Student: The target is the flagellar secretion chaperone FliS: MNSIARAAAYDDMATNSIVMGSSSHGLITLLFEELDNSLKAAEFFLDNQDLANTRKSVTKASRVLAGLQGSLDFDKGGELAVNLAELYRFCIKELIKVTSIADKEVVTGVRGLISPIHRAWNDMPETYKR

The starting nanobody, numbered sequentially along its chain, is: QVQLVESGGGLVQAGGSLRLSCGASGTGIVPLRMGWYRQASGKQRELVASISDEGNTIYADSVKGRFTISRDNAKNTVYLQMNSLKPEDTAVYYCKAFIVRGGRFNNYWGQGTQVTVSS

Folding the sequences together gives this model.
Amino acid sequence: MNSIARAAAYDDMATNSIVMGSSSHGLITLLFEELDNSLKAAEFFLDNQDLANTRKSVTKASRVLAGLQGSLDFDKGGELAVNLAELYRFCIKELIKVTSIADKEVVTGVRGLISPIHRAWNDMPETYKR
Amino acid sequence: QVQLVESGGGLVQAGGSLRLSCGASGTGIVPLRMGWYRQASGKQRELVASISDEGNTIYADSVKGRFTISRDNAKNTVYLQMNSLKPEDTAVYYCKAFIVRGGRFNNYWGQGTQVTVSS
């Protein structure tokens, strides 16, 4: 049931484009792509024990997450917007841990949380893309 | 396996009070958000109130000022204090927990508890 419930939650996000307020679909798509790239970079630098570039990458990922959080429209998005805000807040808090303890599994975990949301955003029906 | 156990429902006269409790067991971690939904016969399930692990609350307009949500993170338990109850509050009340663990997240639901408010 967990994967079905998770898929249903992400599909609900994809069918309700007003969750992201006034931001265009294209702008939010770019934010998700930048987030994915920053997290991949963090994993690469962690694999190479490059702590300085790890910190830069997770800082960028955190800024993008804050941007995604700031794009949420709580009046129109309701409980979905609240759940996404909580998830983005959790991801930011996890990434902060990486600046102190170089732990790739934390970054991989954040990627696992974001990937289904990004996919649902990209799979949104054209009638909801603005 | 995560289980949500609800208690505190029942029959009460209009103007009365009830306190619902819901404990989340089997998680090993603090749920990121817990809340209460209700479903009256023949109607869609609706949010009543929810609360984050940091204490941020949301209430449906219909219950603001009458209901208070709280939680105890040490016990992974959420409470709903329902005051000034009205017949239109009659519904099955469901507990929900949003849990993030191991690179995954899930919503978990309780079985529901009946609240009946007589006039």

All structures and binding effects here are computed estimates, untested by experiment.

What do I58M and F105P do in the first trial?

Tutor: Together they are predicted to diminish binding. In the starting template, the binder's I58 in CDR2 rests against target V82, and F105 in CDR3 meets target Y10, L87 and L113. The variant has no reliable pose. Proline removes an aromatic ring and constrains the loop, but methionine may share the blame.

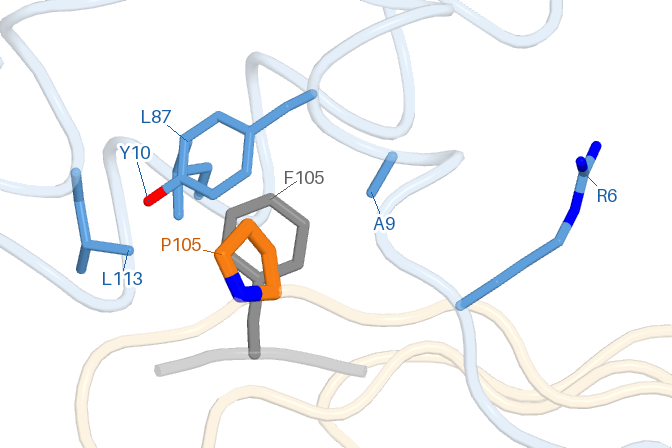
F105P is shown near target Y10, L87 and L113, with the old side chain gray, the new one orange and target residues blue. Only one of the repeated predictions is pictured each time, with dashes for its possible hydrogen bonds; only those that persist from model to model count as bonds in the text.

Student: What about F98Y with Y108F, both in CDR3?

Tutor: This pair is also predicted to diminish binding. The binder's F98 only grazes target N83, and Y108 has no lasting target contact. Effectively moving a hydroxyl between these rings leaves the pose uncertain, which such sparse contacts don't explain.

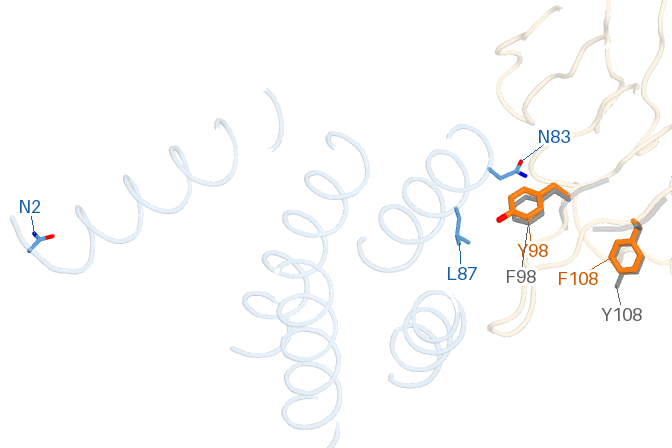
F98Y and Y108F are shown with target N2, N83 and L87.

Student: And G103S, in the same loop?

Tutor: It is predicted to boost binding greatly, and becomes the template. Glycine barely reaches target G109, G112 and L113, whereas serine settles against G109 and G112. Those glycines leave the helix backbone exposed, so a small side chain plausibly fills the gap while letting the loop stay close.

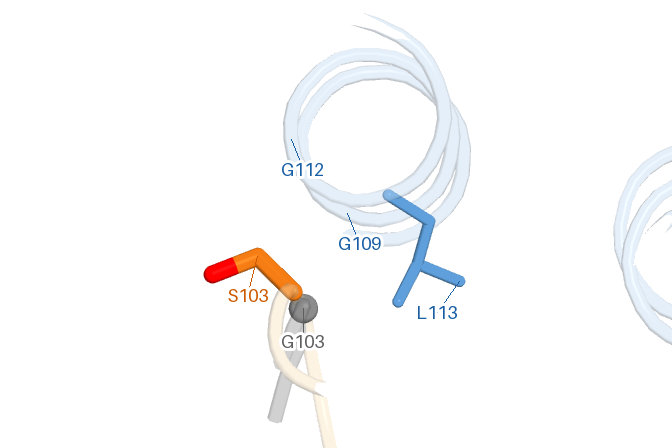
G103S is shown with target G109, G112 and L113.

Student: How does G102N with F105L fare?

Tutor: Predicted binding diminishes sharply, so the template stays. The binder's G102 skims target G109 and L113, while F105 now lies against target L87 and I117. With both changed, no dependable pose emerges. Leucine is hydrophobic but lacks the ring's broad face, a possible cause that can't be separated from losing the flexible glycine.

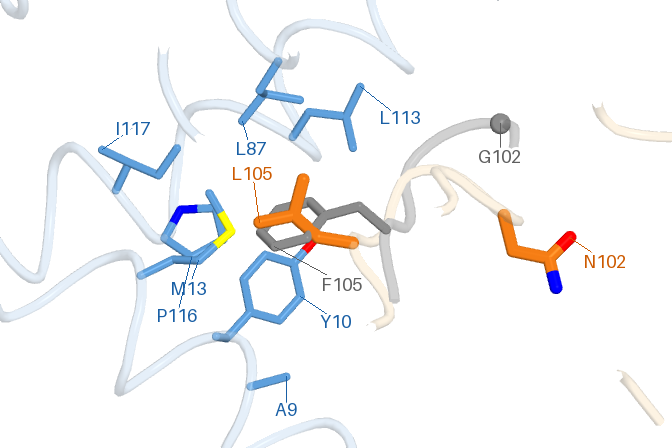
F105L and G102N are shown with target residues including L87, L113 and I117.

Student: Suppose we combine S52W and F105N?

Tutor: That is predicted to diminish binding greatly, with no clear placement of the binder. Its S52 in CDR2 just brushes target E86, where tryptophan may be too bulky. Asparagine puts a polar amide where F105 covered target L87 and I117. Either could be costly.

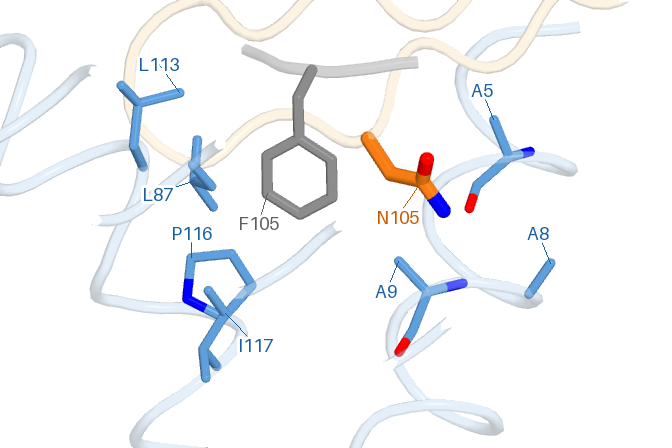
F105N, laid onto the template's pose, is shown with target residues including L87, L113 and I117.

Student: What happens with I58Y and F98L?

Tutor: Binding is predicted to diminish substantially. In the template, the binder's I58 contacts target V82 and F98 leans on target N83. The variant's pose is unresolved. Both new residues can make nonpolar contacts, so shape may matter here, though neither change is tested alone.

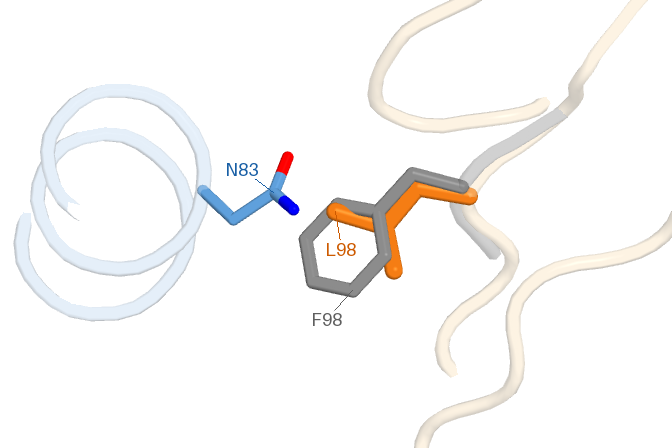
F98L is shown with target N83.

Student: And L32F by itself, in CDR1?

Tutor: This single change is predicted to diminish binding severely. The binder's leucine nestles against target E86 and F90, and with phenylalanine the complex no longer models reliably. I infer that the space suits a branched aliphatic side chain better than a larger, rigid ring.

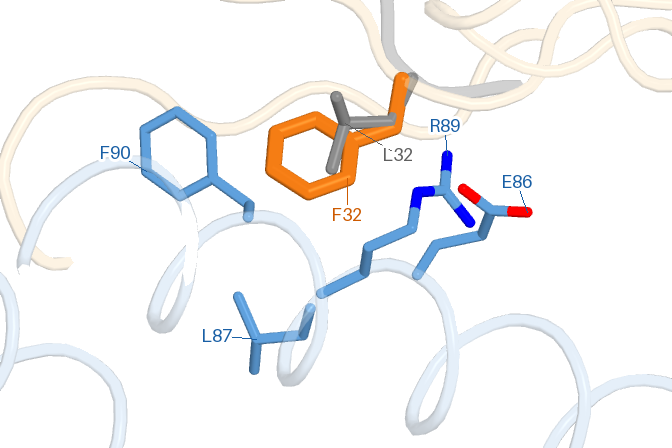
L32F is shown with target E86, L87, R89 and F90.

Student: What comes of T57I with G102D?

Tutor: They are predicted to boost binding, and both enter the template. Position 57 in CDR2 has no persistent target contact before or after. Aspartate at 102 gives up glycine's faint touch on target G109 and L113, and the binder's S103 loses its contact with target G112. The contacts don't explain the gain. Position 102 evidently can accept a side chain, which makes F105L the likelier culprit in the earlier G102N pair.

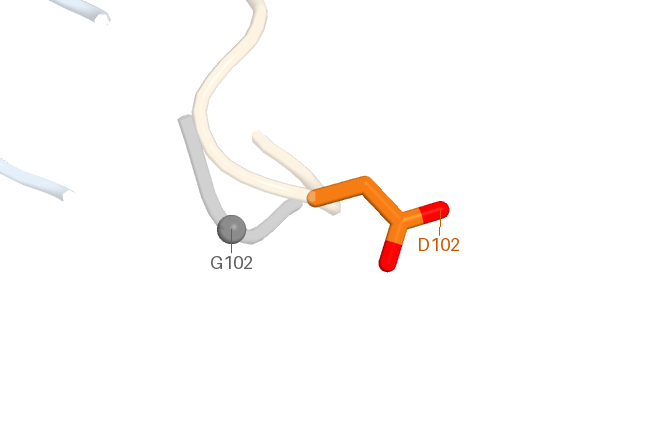
G102D is shown, with no target residue close enough to be drawn.

Student: How about S103L?

Tutor: The prediction is that binding diminishes markedly. The binder's serine sits against target G109, and leucine yields no trustworthy pose. Since serine outperforms both glycine and leucine, there seems to be room for a small side chain but little more.

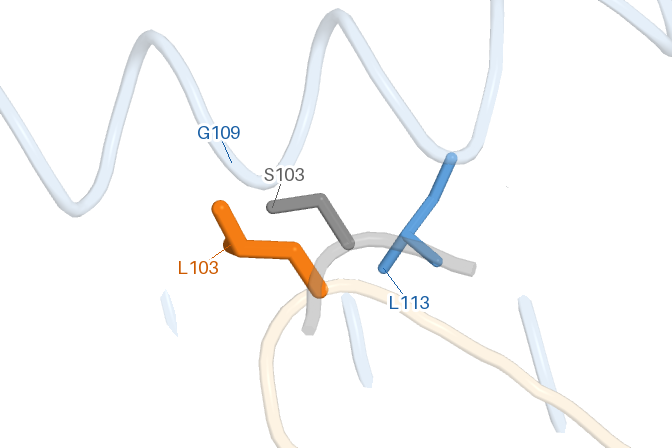
S103L is shown with target G109 and L113.

Student: What does R104K do, next door in CDR3?

Tutor: Predicted binding is essentially unchanged, and the template keeps arginine. Both side chains are long and positive, and both only brush target L113. Arginine's guanidinium group apparently offers nothing here that lysine can't supply.

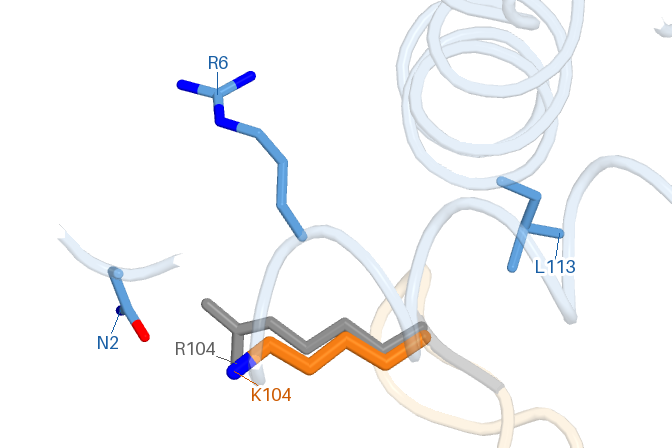
R104K is shown with target N2, R6 and L113.

Student: And S52K together with S103E?

Tutor: A large loss of binding is predicted, and the pose becomes uncertain. The binder's S52 lies at the edge of target E86 and R89, so lysine would meet both an attractive and a repulsive charge. Glutamate brings length and charge to serine's close contact with target G109. Crowding at 103 would fit the leucine result, though lysine may contribute.

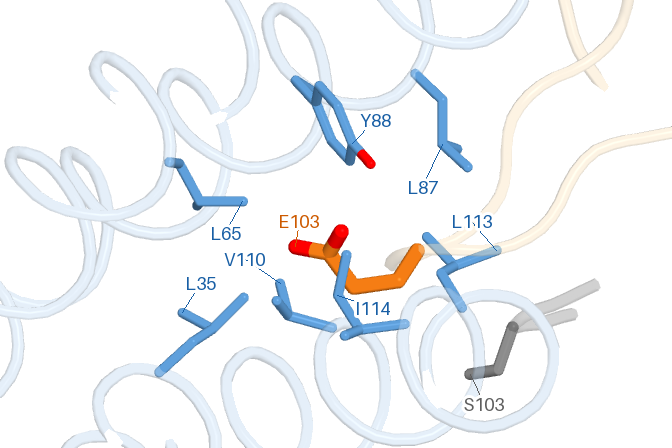
S103E, laid onto the template's pose, is shown with target residues including L87, V110 and L113.

Student: What if S103W is paired with F105K?

Tutor: They are predicted to diminish binding drastically, leaving no credible pose. Tryptophan is far larger than the serine facing target G109. The binder's F105 by now covers target L87, L113, P116 and I117, a nonpolar patch with no obvious partner for lysine's charge. Both changes look unfavorable, in unknown proportions.

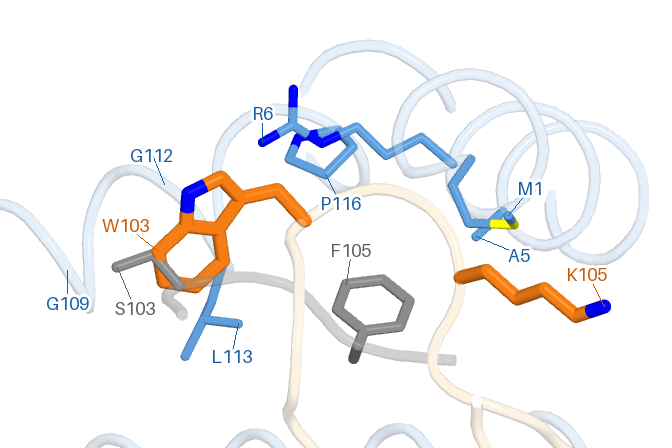
S103W and F105K, laid onto the template's pose, are shown with target residues including G109, G112, L113 and P116.

Student: How do L32I and F105V turn out?

Tutor: Here too, predicted binding diminishes greatly. The template's L32 contacts target E86 and F90, and its F105 spans the patch around target L113. The variant has no settled placement. Isoleucine branches closer to the backbone than leucine, and valine is much smaller than phenylalanine, so staying hydrophobic seems insufficient at one or both sites.

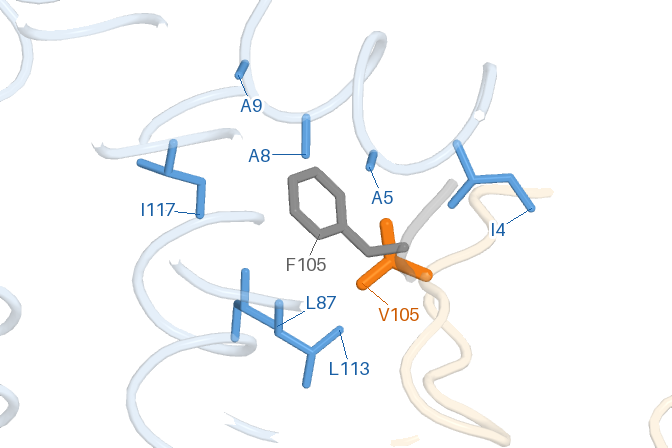
F105V is shown with target residues including L87, L113 and I117.

Student: What about V100W, in CDR3?

Tutor: On its own it is predicted to diminish binding heavily. The binder's valine fits against target F90 and L113, while tryptophan gives no convincing pose. As at position 32, a large ring probably overfills a space that a compact side chain already occupies well.

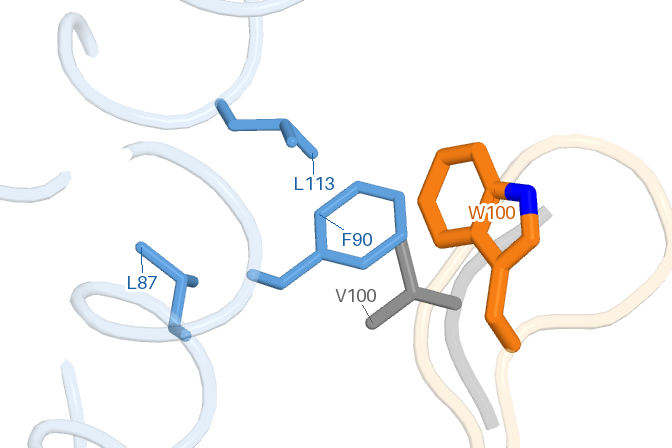
V100W is shown with target L87, F90 and L113.

Student: And R33G with R104G?

Tutor: The pair is predicted to diminish binding strongly, and the pose is again unreliable. The binder's R33 in CDR1 lies against target V82 and E86 and forms a salt bridge with E86, none of which a glycine can replace. R104 only skims target L113, so I suspect R33G more, although a glycine at 104 could also loosen CDR3.

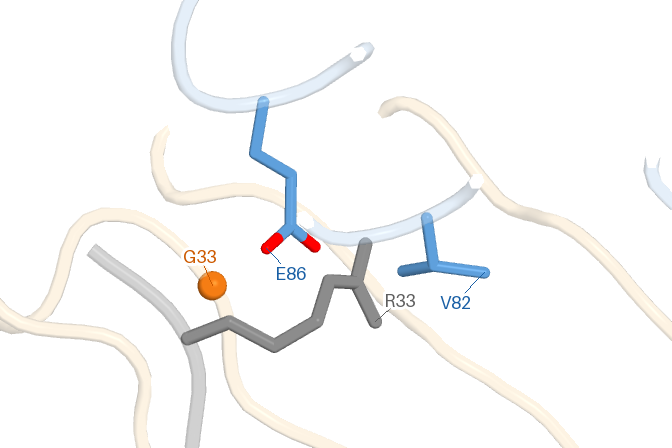
R33G is shown with target V82 and E86.

Student: What is the effect of R101V and N106G, both in CDR3?

Tutor: They are predicted to boost binding greatly, and both are carried forward. Neither position holds a steady target contact before or after, but the pose shifts. The binder's V30 now meets target F90, L32 reaches target L87, and framework Y37 regains a hydrogen bond to target E79 seen in the starting design.

The binder's D53 also stops sitting close to the like-charged target E86. Some packing is lost, between binder K96 and target E79 and between binder F98 and target E86. The changes may reshape CDR3 so that the binder seats better, but neither can be credited alone.

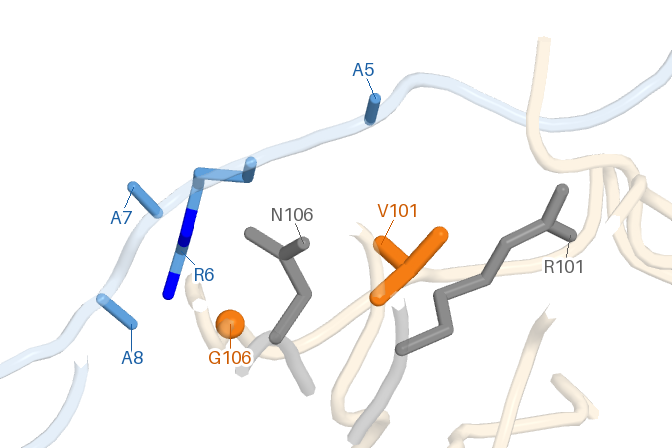
N106G and R101V are shown with target A5, R6, A7 and A8.

Student: Which design comes out best overall?

Tutor: The one carrying T57I, R101V, G102D, G103S and N106G. It is predicted to bind far better than the start, with a confidently modeled interface: QVQLVESGGGLVQAGGSLRLSCGASGTGIVPLRMGWYRQASGKQRELVASISDEGNIIYADSVKGRFTISRDNAKNTVYLQMNSLKPEDTAVYYCKAFIVVDSRFGNYWGQGTQVTVSS

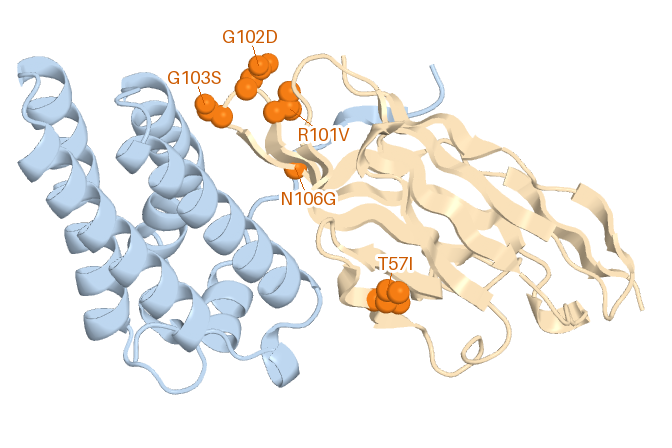
The whole final complex is shown with the target pale blue, the binder pale orange and side chains that differ from the start as orange spheres.

Student: So what does this target want from a binder?

Tutor: The predictions favor closely fitted nonpolar side chains on its helices. Binder V30, L32 and V100 gather around target F90, with L32 also on L87 and V100 on L113. Binder F105 covers target L87, L113, P116 and I117. Every replacement of that ring fares worse, though always alongside another change. Binder F98 on target N83 and L87, and I58 on target V82, extend the packing, while a small serine at 103 suits target G109.

Around these, the models favor complementary polar groups: binder R33 with target E86, binder E54 with target R89 and K93, and binder K96 and Y37 with target E79. Positions without steady contacts, namely 57, 101, 102 and 106, are worth varying, since pairs of changes there improve predicted binding.

The predictions argue against large rings at 32 or 100 and long or bulky side chains at 103. Less directly, they discourage giving up R33 or putting anything small, polar or charged at 105.